Scientist: The target is a bacterial GNAT family acetyltransferase, with this sequence: MPGGYEISIDPHRLDVEVIHKFLAEESYWSPGIPRTVVERAIANSLCFGVYHGAAQIGLARVVTDKSTFALLADVFILEAHRGKGLSKWLMRCVVEHEDLQGLRRLLLLTSDAHGLYRQFGFEALGNPSRFMEIVRPDLYRSR

The starting design is an 83-residue minibinder: QSPYEIAREKFLAVYDDYMGLDISPEVRAALEQIRADFLEDIERLLAQGPGVLPQIYDDAFDHYEGSLHYDYEMALEEEAARQ

The two are predicted to dock like this:
């Protein structure tokens, strides 16, 4: 991979300011998310940080019991560092991580990268009618 | 130019640059698959209609540009390791 980059699951290296700014201000999936929600989410997830030197420039957050199920949430690389293959390297690290082996289901939602995730074995839901949700689309709106 | 057209044109330009390099048939096939996957994804977005945020098209481009780069760089590393 490109020199100067590192991926780490050490939670002490996570930069909440970088993560919150991206999710709240740039992502299409969590605009307006409060900082306290981000702090709690990363504290209760297996997080892969992508680093360039000391700076965090990417994330993959995995919600998991490390035994039966995982949801891959919040995958991003900051704009200045895109085009270098970091997202694919990050996905490799996630799907190969020892704590994420043997799961019956590894799930994600994506609007823009179906073919990328297919390369790692993800497929459309085989039986989508078995999935149900409560969605609160305005949860982070300030009004 | 629509966000769809911008993302499509940017990706194909990058793709053409890679295909102009001296790459093995195996690498060529991998990059051709990435192109097919990208086009399928942005056509899916287009079919969803005008409500799709322009950012989502930009993100698709970024993901697939990175995938081209990754496969090319891994192939260079593998070739260097054999020599």
């Amino acid at each position: 991979m490109p020199g100067g980059y590192e991926i780490s699951i050490d939670p002490h290296r996570l930069d909440v300011e970088v993560i919150h700014k991206f999710l709240a201000e740039e992502s299409y999936w969590s605009p307006g998310i409060p900082r306290t929600v981000v702090e709690r989410a990363i504290a209760n997830s297996l997080c892969f940080g992508v680093y360039h030197g000391a700076a965090q420039i990417g994330l993959a957050r995995v919600v998991t019991d490390k035994s039966t199920f995982a949801l891959l949430a919040d995958v991003f690389i900051l704009e200045a560092h895109r085009g270098k293959g970091l997202s694919k390297w990050l996905m490799r690290c996630v799907v190969e991580h020892e704590d994420l082996q043997g799961l019956r289901r590894l799930l994600l939602l994506t609007s823009d990268a179906h073919g990328l995730y297919r390369q790692f074995g993800f497929e459309a839901l085989g039986n989508p009618s078995r999935f149900m949700e409560i969605v609160r689309p305005d949860l982070y709106r300030s009004r | 130019q629509s966000p769809y057209e911008i993302a499509r044109e940017k990706f194909l330009a990058v793709y053409d640059d890679y295909m102009g390099l001296d790459i093995s048939p195996e690498v060529r096939a991998a990059l051709e698959q990435i192109r097919a996957d990208f086009l399928e994804d942005i056509e899916r977005l287009l079919a969803q209609g005008p409500g799709v945020l322009p950012q989502i098209y930009d993100d698709a481009f970024d993901h697939y540009e990175g995938s081209l780069h990754y496969d090319y760089e891994m192939a260079l590393e593998e070739e260097a390791a054999r020599q």

Colleague: All the structures and binding outcomes we discuss are computed, not measured.

Scientist: What does S67F, in the binder's third helix, do in the first round?

Colleague: It is disfavored by the calculation. The serine hydrogen-bonds to target K88, and with phenylalanine there is no reliable prediction of how the binder sits. The ring cannot make that bond and may be too bulky for the space. We keep S67.

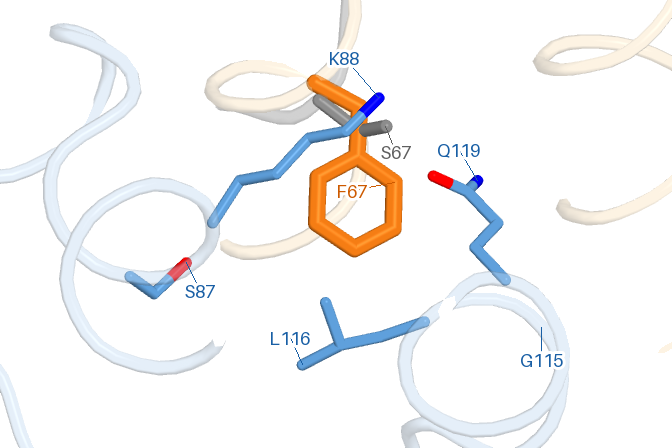
S67F beside target S87, K88, G115, L116 and Q119, with the old side chain in gray, the new one in orange and target residues in blue. Here and below, any dashes link polar atoms that lie close in one sampled model; the text counts only contacts that most of the models share.

Scientist: What about D71Y, a turn further along that helix?

Colleague: That is computed to be strongly unfavorable. The aspartate forms a salt bridge with target K88, while the tyrosine variant cannot be placed with confidence. Replacing a small acid with a large neutral ring probably deprives the lysine of a useful partner, so D71 stays.

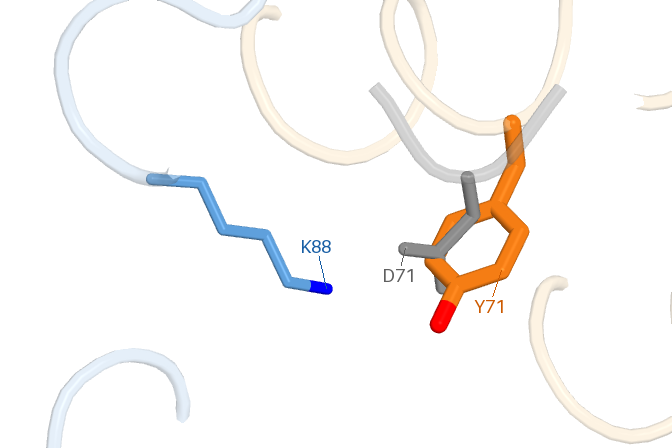
D71Y and target K88, with the variant overlaid on the earlier design's pose.

Scientist: And D62N, also in helix 3?

Colleague: The calculation strongly disfavors it. Binder D62 rests against target R82 and pairs with its charge. Asparagine is similar in shape but neutral, and the predicted complex becomes uncertain. That leaves open whether the trouble is the missing charge or the amide itself. The change is dropped.

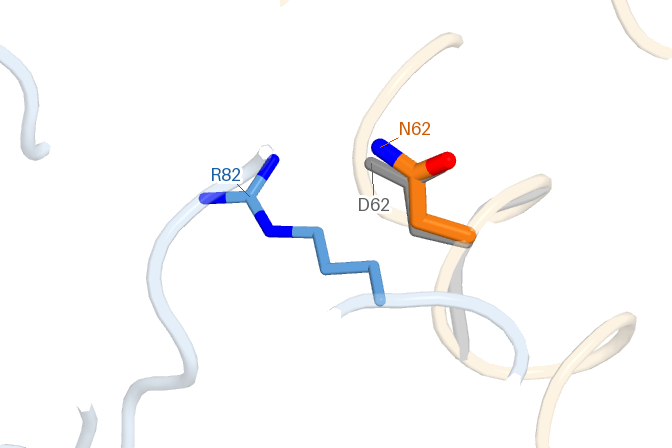
D62N and target R82, with the variant superimposed on the earlier pose.

Scientist: How does I56Q fare, near the start of helix 3?

Colleague: It comes out as highly unfavorable. Isoleucine lies against target Y28 and S111, and no dependable binding arrangement emerges with glutamine. I infer that the tyrosine ring prefers a compact, nonpolar neighbor to a flexible, polar one. I56 is retained.

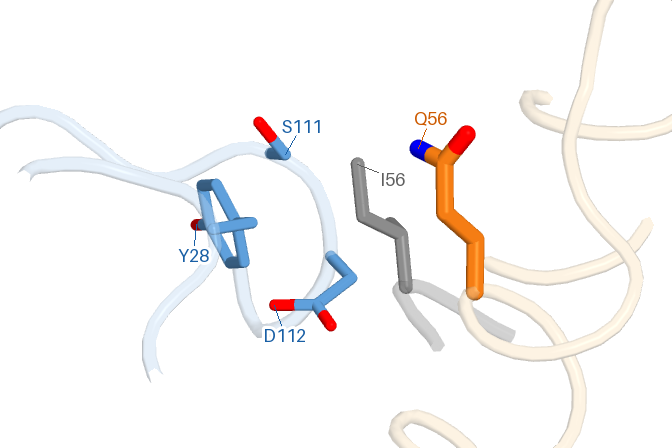
I56Q with target Y28, S111 and D112.

Scientist: Moving to the binder's second helix, what happens with D37A?

Colleague: It is strongly disfavored, so the starting design is still the current lead. D37 touches target G115 and makes a salt bridge to target R118. Alanine has neither the reach nor the charge, which may be why this variant's position on the target is unresolved.

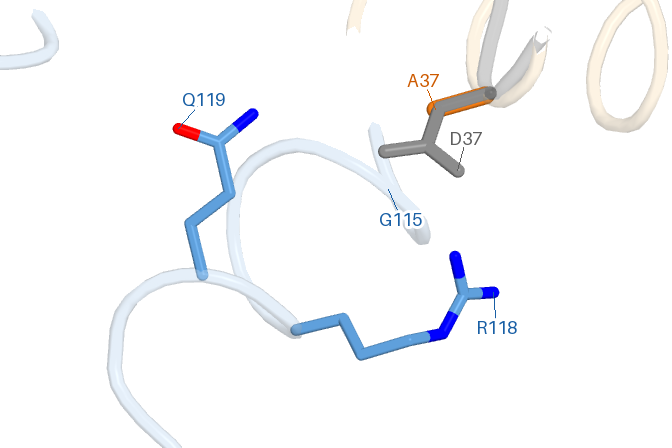
D37A overlaid on the earlier pose, with target G115, R118 and Q119.

Scientist: What does the calculation make of G66D in helix 3?

Colleague: It favors the change, and G66D enters the current lead. Glycine only grazes target G83 and G85. Aspartate hydrogen-bonds to the backbone of target G83, K84, G85 and S87, bonds to the S87 side chain, and nestles against G85 and S87. Elsewhere, binder I56 gains contact with target D112, and binder H69 with target G85.

Scientist: Why would an acid suit that spot?

Colleague: A target loop runs into the start of a helix there. Such places tend to expose backbone NH groups and carry a partial positive charge, so the carboxylate probably acts as a cap.

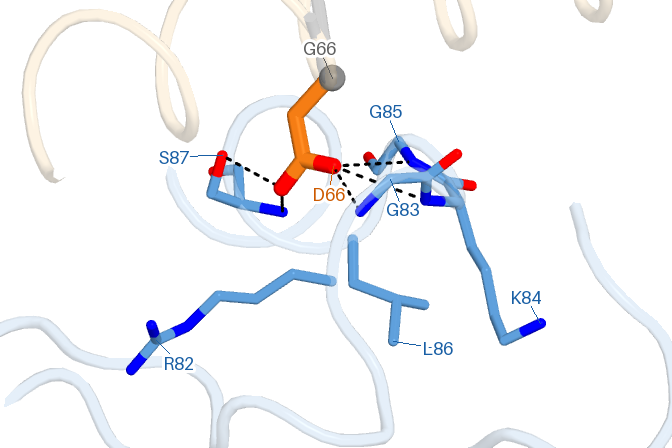
G66D with the target stretch from R82 to S87.

Scientist: What about V27L/D59N/A60S, spanning helices 2 and 3?

Colleague: Together they are computed to be favorable, and all three are carried forward. Binder position 27 has no lasting contact with the target either way. D59 sits near another acid, target D112, whereas N59 is neutral and touches target R82. A60 leans on target D112, while S60 just brushes target A113, L116 and Y117.

Helix 2 changes partners too. Binder D41 now lies against target D112 and A113 instead of H114, binder L45 reaches D112, and binder R44 lets go of H114. Relief of charge repulsion is a plausible reason for the gain, but no single change can be credited.

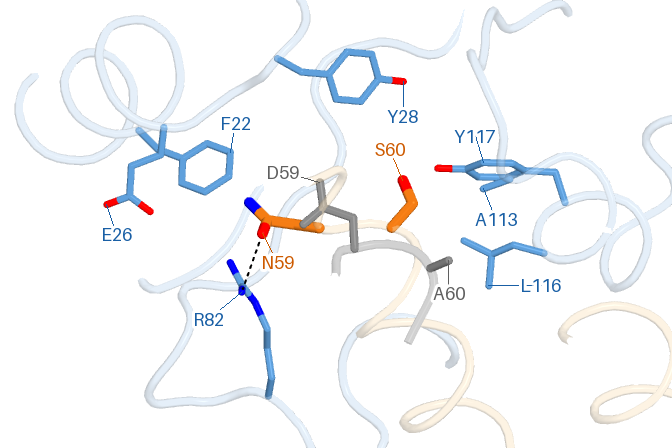
D59N/A60S among target residues including Y28, R82, A113, L116 and Y117.

Scientist: How does D62S do on that background?

Colleague: It is favored and joins the current lead. Serine gives up the salt bridge to target R82 but still touches it. Binder D41 and R44 form hydrogen bonds to target H114, while D41 leaves target D112 and A113, and binder E40 loses a salt bridge to target R118.

So this design needs no charge at position 62. Serine may fit better than asparagine, although the two were tried in different backgrounds.

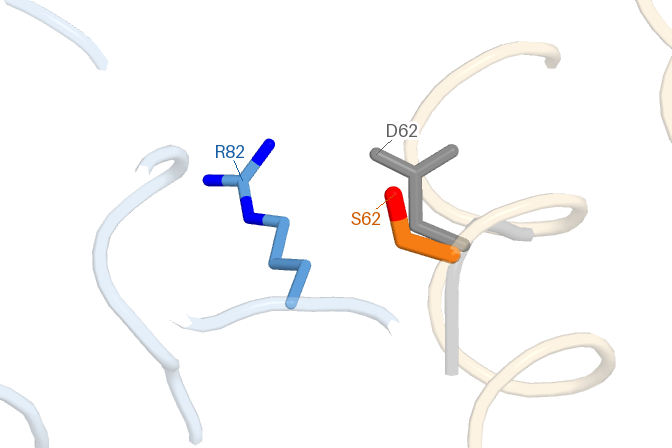
D62S next to target R82.

Scientist: And the combination D17E/L53P/I56V?

Colleague: The calculation is essentially indifferent, so none is adopted. Binder position 17, in helix 1, stays out of contact. L53, in a binder loop, skims target Y28, and proline loses that faint touch. Valine at 56 still meets Y28, suggesting that a smaller nonpolar side chain can serve.

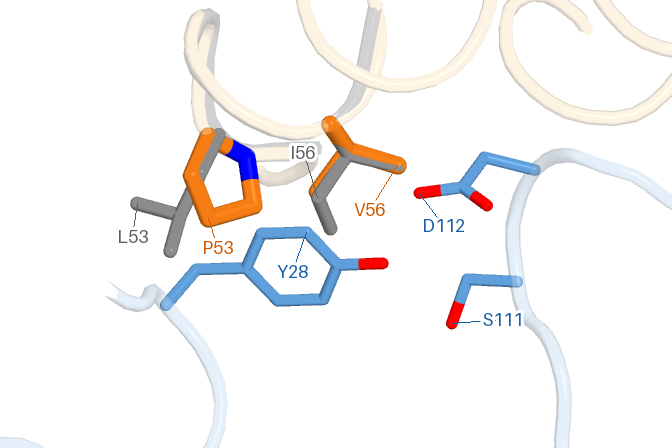
L53P/I56V with target Y28, S111 and D112.

Scientist: What comes of D71E in helix 3?

Colleague: It is computed to be unfavorable, and aspartate stays. Both acids form the salt bridge with target K88. Binder D41 and Y64 gain hydrogen bonds to the backbone of target G115 and L116, respectively, but binder H63 loses its bond to target S87. Perhaps accommodating the longer side chain nudges the helix. Charge alone does not seem sufficient here.

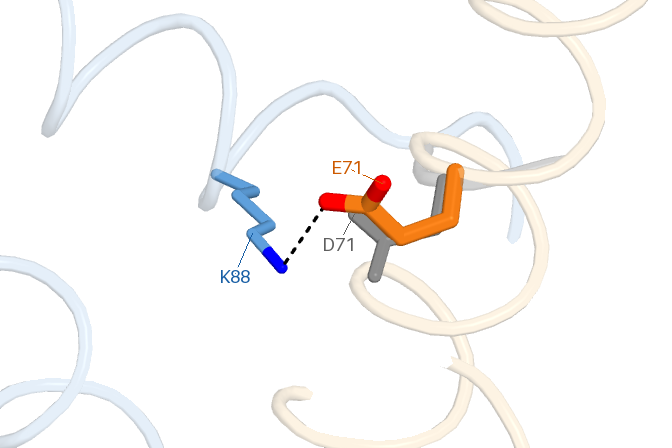
D71E beside target K88.

Scientist: What about E32L in helix 2?

Colleague: The predicted effect is about neutral. Neither glutamate nor leucine makes a persistent contact with the target, which probably explains why exchanging a charge for a hydrocarbon matters so little. The current lead keeps E32.

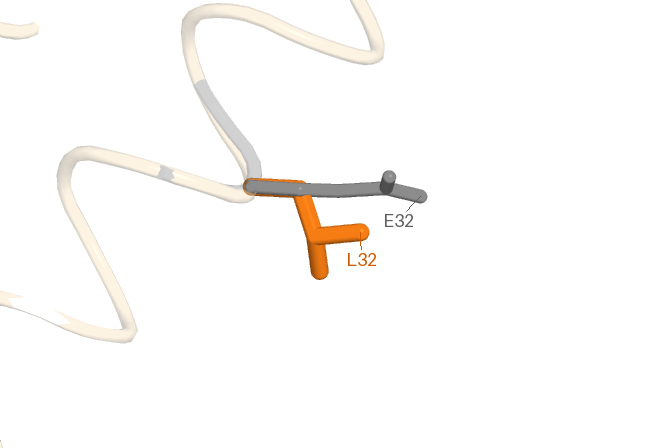
E32L, with no target residue near enough to be drawn.

Scientist: How does the round with Y70M, in helix 3, turn out?

Colleague: That change is heavily disfavored, and we keep tyrosine. Y70 lies against target M1, G85, K88 and W89 and hydrogen-bonds to target R92. Methionine holds on to G85, K88 and W89 but loses M1 and the bond.

Binder M74 picks up target R92, and binder D41 bonds to the target G115 backbone. However, binder N59 no longer rests on target D112, and binder H63 loses its bond to target S87. The site appears to prefer a broad ring with a polar tip.

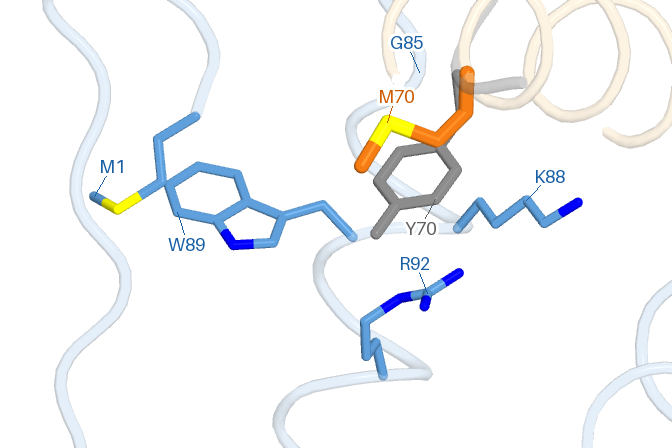
Y70M with target M1, G85, K88, W89 and R92.

Scientist: And S60T, in the same helix?

Colleague: The calculation disfavors it, so S60 remains. Either residue touches target D112 and hydrogen-bonds to its backbone, so the local contacts don't explain the result. Threonine's extra methyl may shift the fit. Binder D41, N59 and H63 lose interactions with target H114, Y28 and S87, respectively, despite gains such as a salt bridge from binder E40 to target R118.

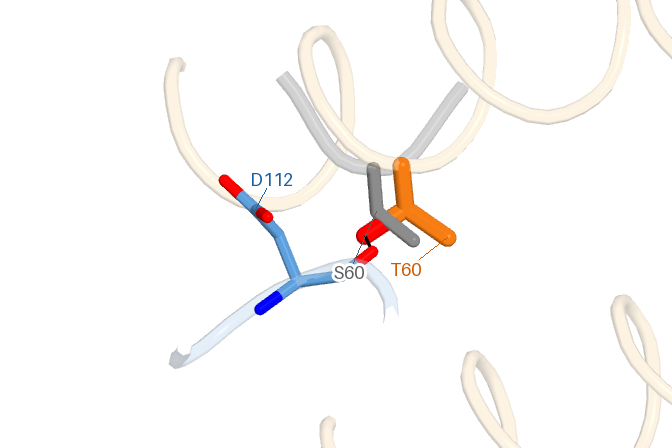
S60T beside target D112.

Scientist: What happens with E32L/L46A/I56V?

Colleague: The set is neither favored nor disfavored, and the current lead stands. Binder positions 32 and 46, both in helix 2, have no stable target partner before or after. V56 preserves the contact with target Y28, again consistent with either branched hydrocarbon being acceptable.

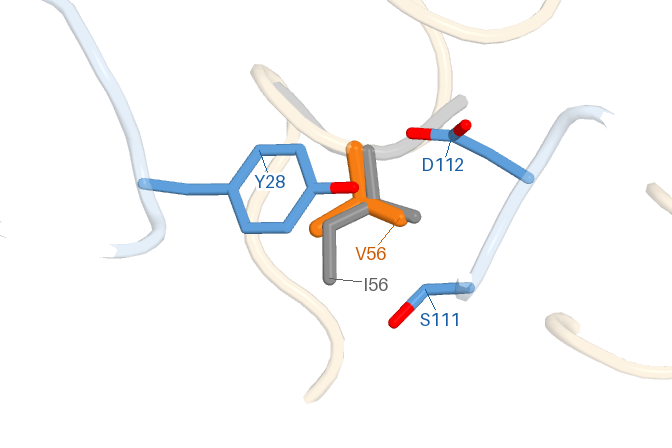
I56V with target Y28, S111 and D112.

Scientist: What about R44Y/M74E/E77V, across helices 2 and 3?

Colleague: That combination is computed to be unfavorable and is set aside. Binder R44 touches and hydrogen-bonds to target H114. Binder M74 rests on target M1, and binder E77 bonds to that residue's backbone. None of the replacements keeps a steady contact, and this round cannot tell us which loss matters.

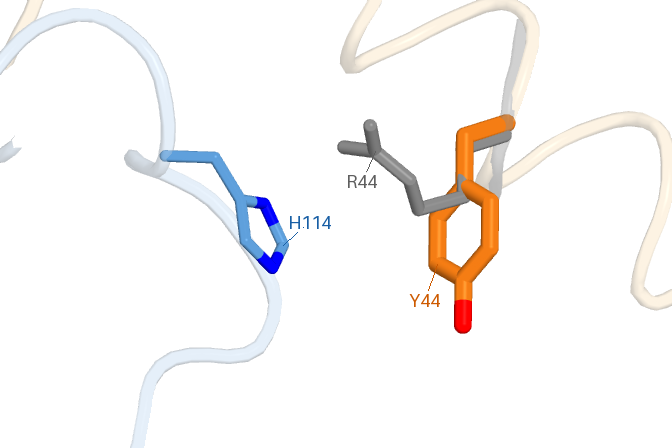
R44Y near target H114.

Scientist: How does R44Q do by itself?

Colleague: It makes little difference to the prediction, and R44 stays. Glutamine loses the contacts with target H114, but it also removes a positive charge close to target R118, so the effects may cancel. Losing H114 alone therefore seems unlikely to explain the previous round.

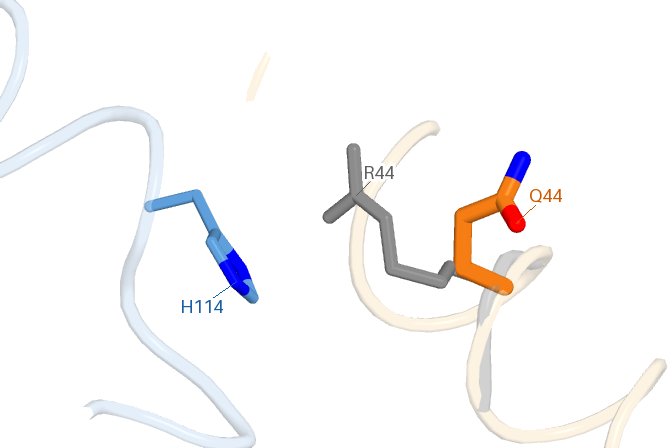
R44Q near target H114.

Scientist: And L45K, next door in helix 2?

Colleague: It is strongly disfavored by the calculation. Leucine makes only glancing contact with target S111, whereas lysine reaches target D112. Binder D41 trades its hydrogen bond to target H114 for contact with D112 and A113, binder N59 leaves target Y28, and binder E40 pairs with target R118.

A lysine beside an acid looks attractive, so the contacts don't readily explain so large a penalty. Leucine may help hold the binder's own helices together, and we keep it.

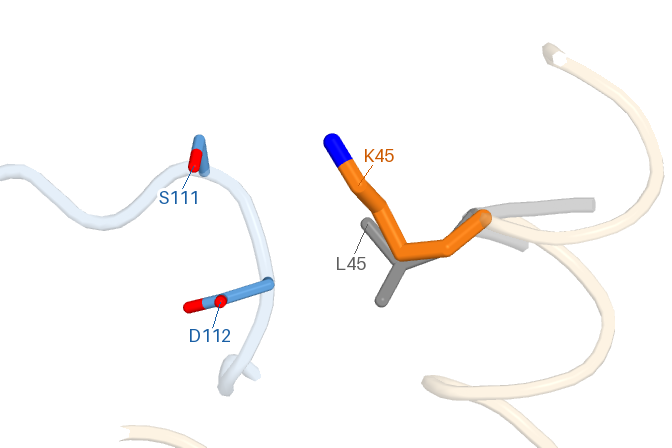
L45K with target S111 and D112.

Scientist: Back in helix 3, what does D66L do?

Colleague: It is computed to be very unfavorable, so D66 stays. Leucine's side chain cannot make any of aspartate's hydrogen bonds to target G83, K84, G85 and S87, and no trustworthy complex is predicted. Covering polar backbone groups with a hydrocarbon is probably costly.

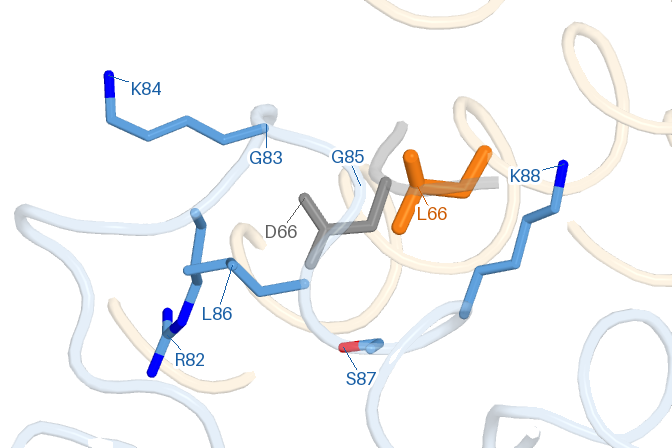
D66L with the target stretch from R82 to K88.

Scientist: What about N59H/Y64K/D66E, all in that helix?

Colleague: The calculation strongly disfavors the set, and none is kept. In the current lead, N59 touches target Y28 and D112 and hydrogen-bonds to D112. Binder Y64 covers target A113 and G115 and bonds to the G115 backbone, while binder D66 grips the loop around target G85.

The variant's placement is too uncertain to read new contacts. A bulkier residue at 59, a lost ring at 64 or an overlong acid at 66 could each contribute.

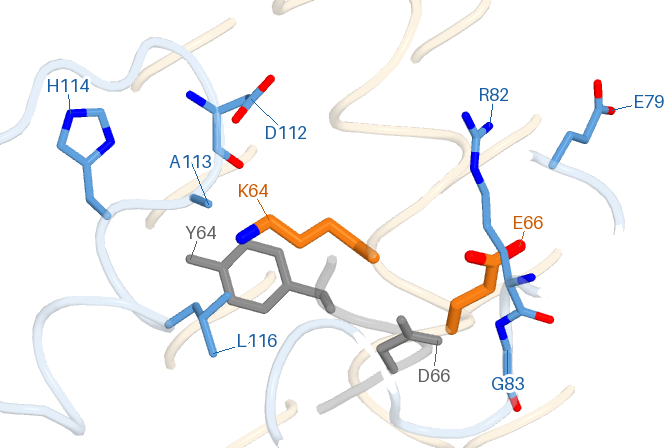
Y64K/D66E overlaid on the earlier pose, with target residues including R82, G83, D112, A113 and H114.

Scientist: Which design is best overall?

Colleague: The one carrying V27L/D59N/A60S/D62S/G66D. It is strongly favored over the start, and its interface is predicted with confidence.

Its sequence is: QSPYEIAREKFLAVYDDYMGLDISPELRAALEQIRADFLEDIERLLAQGPGVLPQIYDNSFSHYEDSLHYDYEMALEEEAARQ

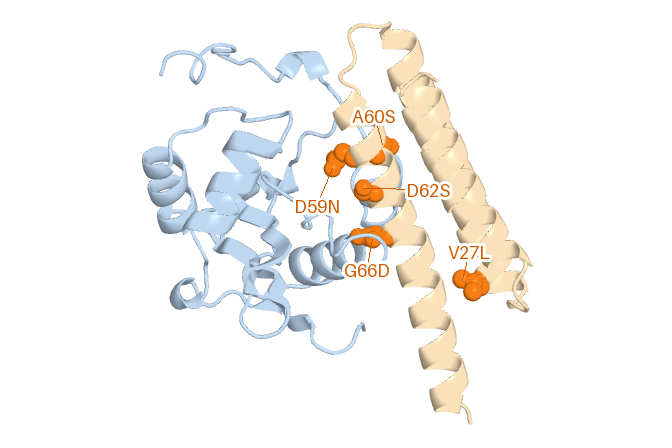
The whole final complex, with the target in pale blue, the binder in pale orange and side chains that differ from the start as orange spheres.

Scientist: So what does this target want from a binder?

Colleague: The predictions favor an interface carried mainly by binder helix 3. They prefer aspartate at 66 for the target backbone around G85, and tyrosine at 70 against target W89 and R92. Target K88 is best served by serine at 67 and aspartate at 71, and target Y28 by isoleucine or valine at 56. Serine is favored at 62 beside target R82, and N59 with S60 appears to suit target D112, though those two arrived together.

In binder helix 2, the predictions favor keeping D37 opposite target R118 and leucine at 45. Position 44 tolerates glutamine, and position 32 accepts leucine with little effect.

They argue against bulky rings at binder positions 67 and 71, leucine at 66, methionine at 70, glutamine at 56, lysine at 45 and alanine at 37. Even the conservative changes D62N, D71E and S60T are disfavored, so side-chain length and shape seem to matter alongside charge.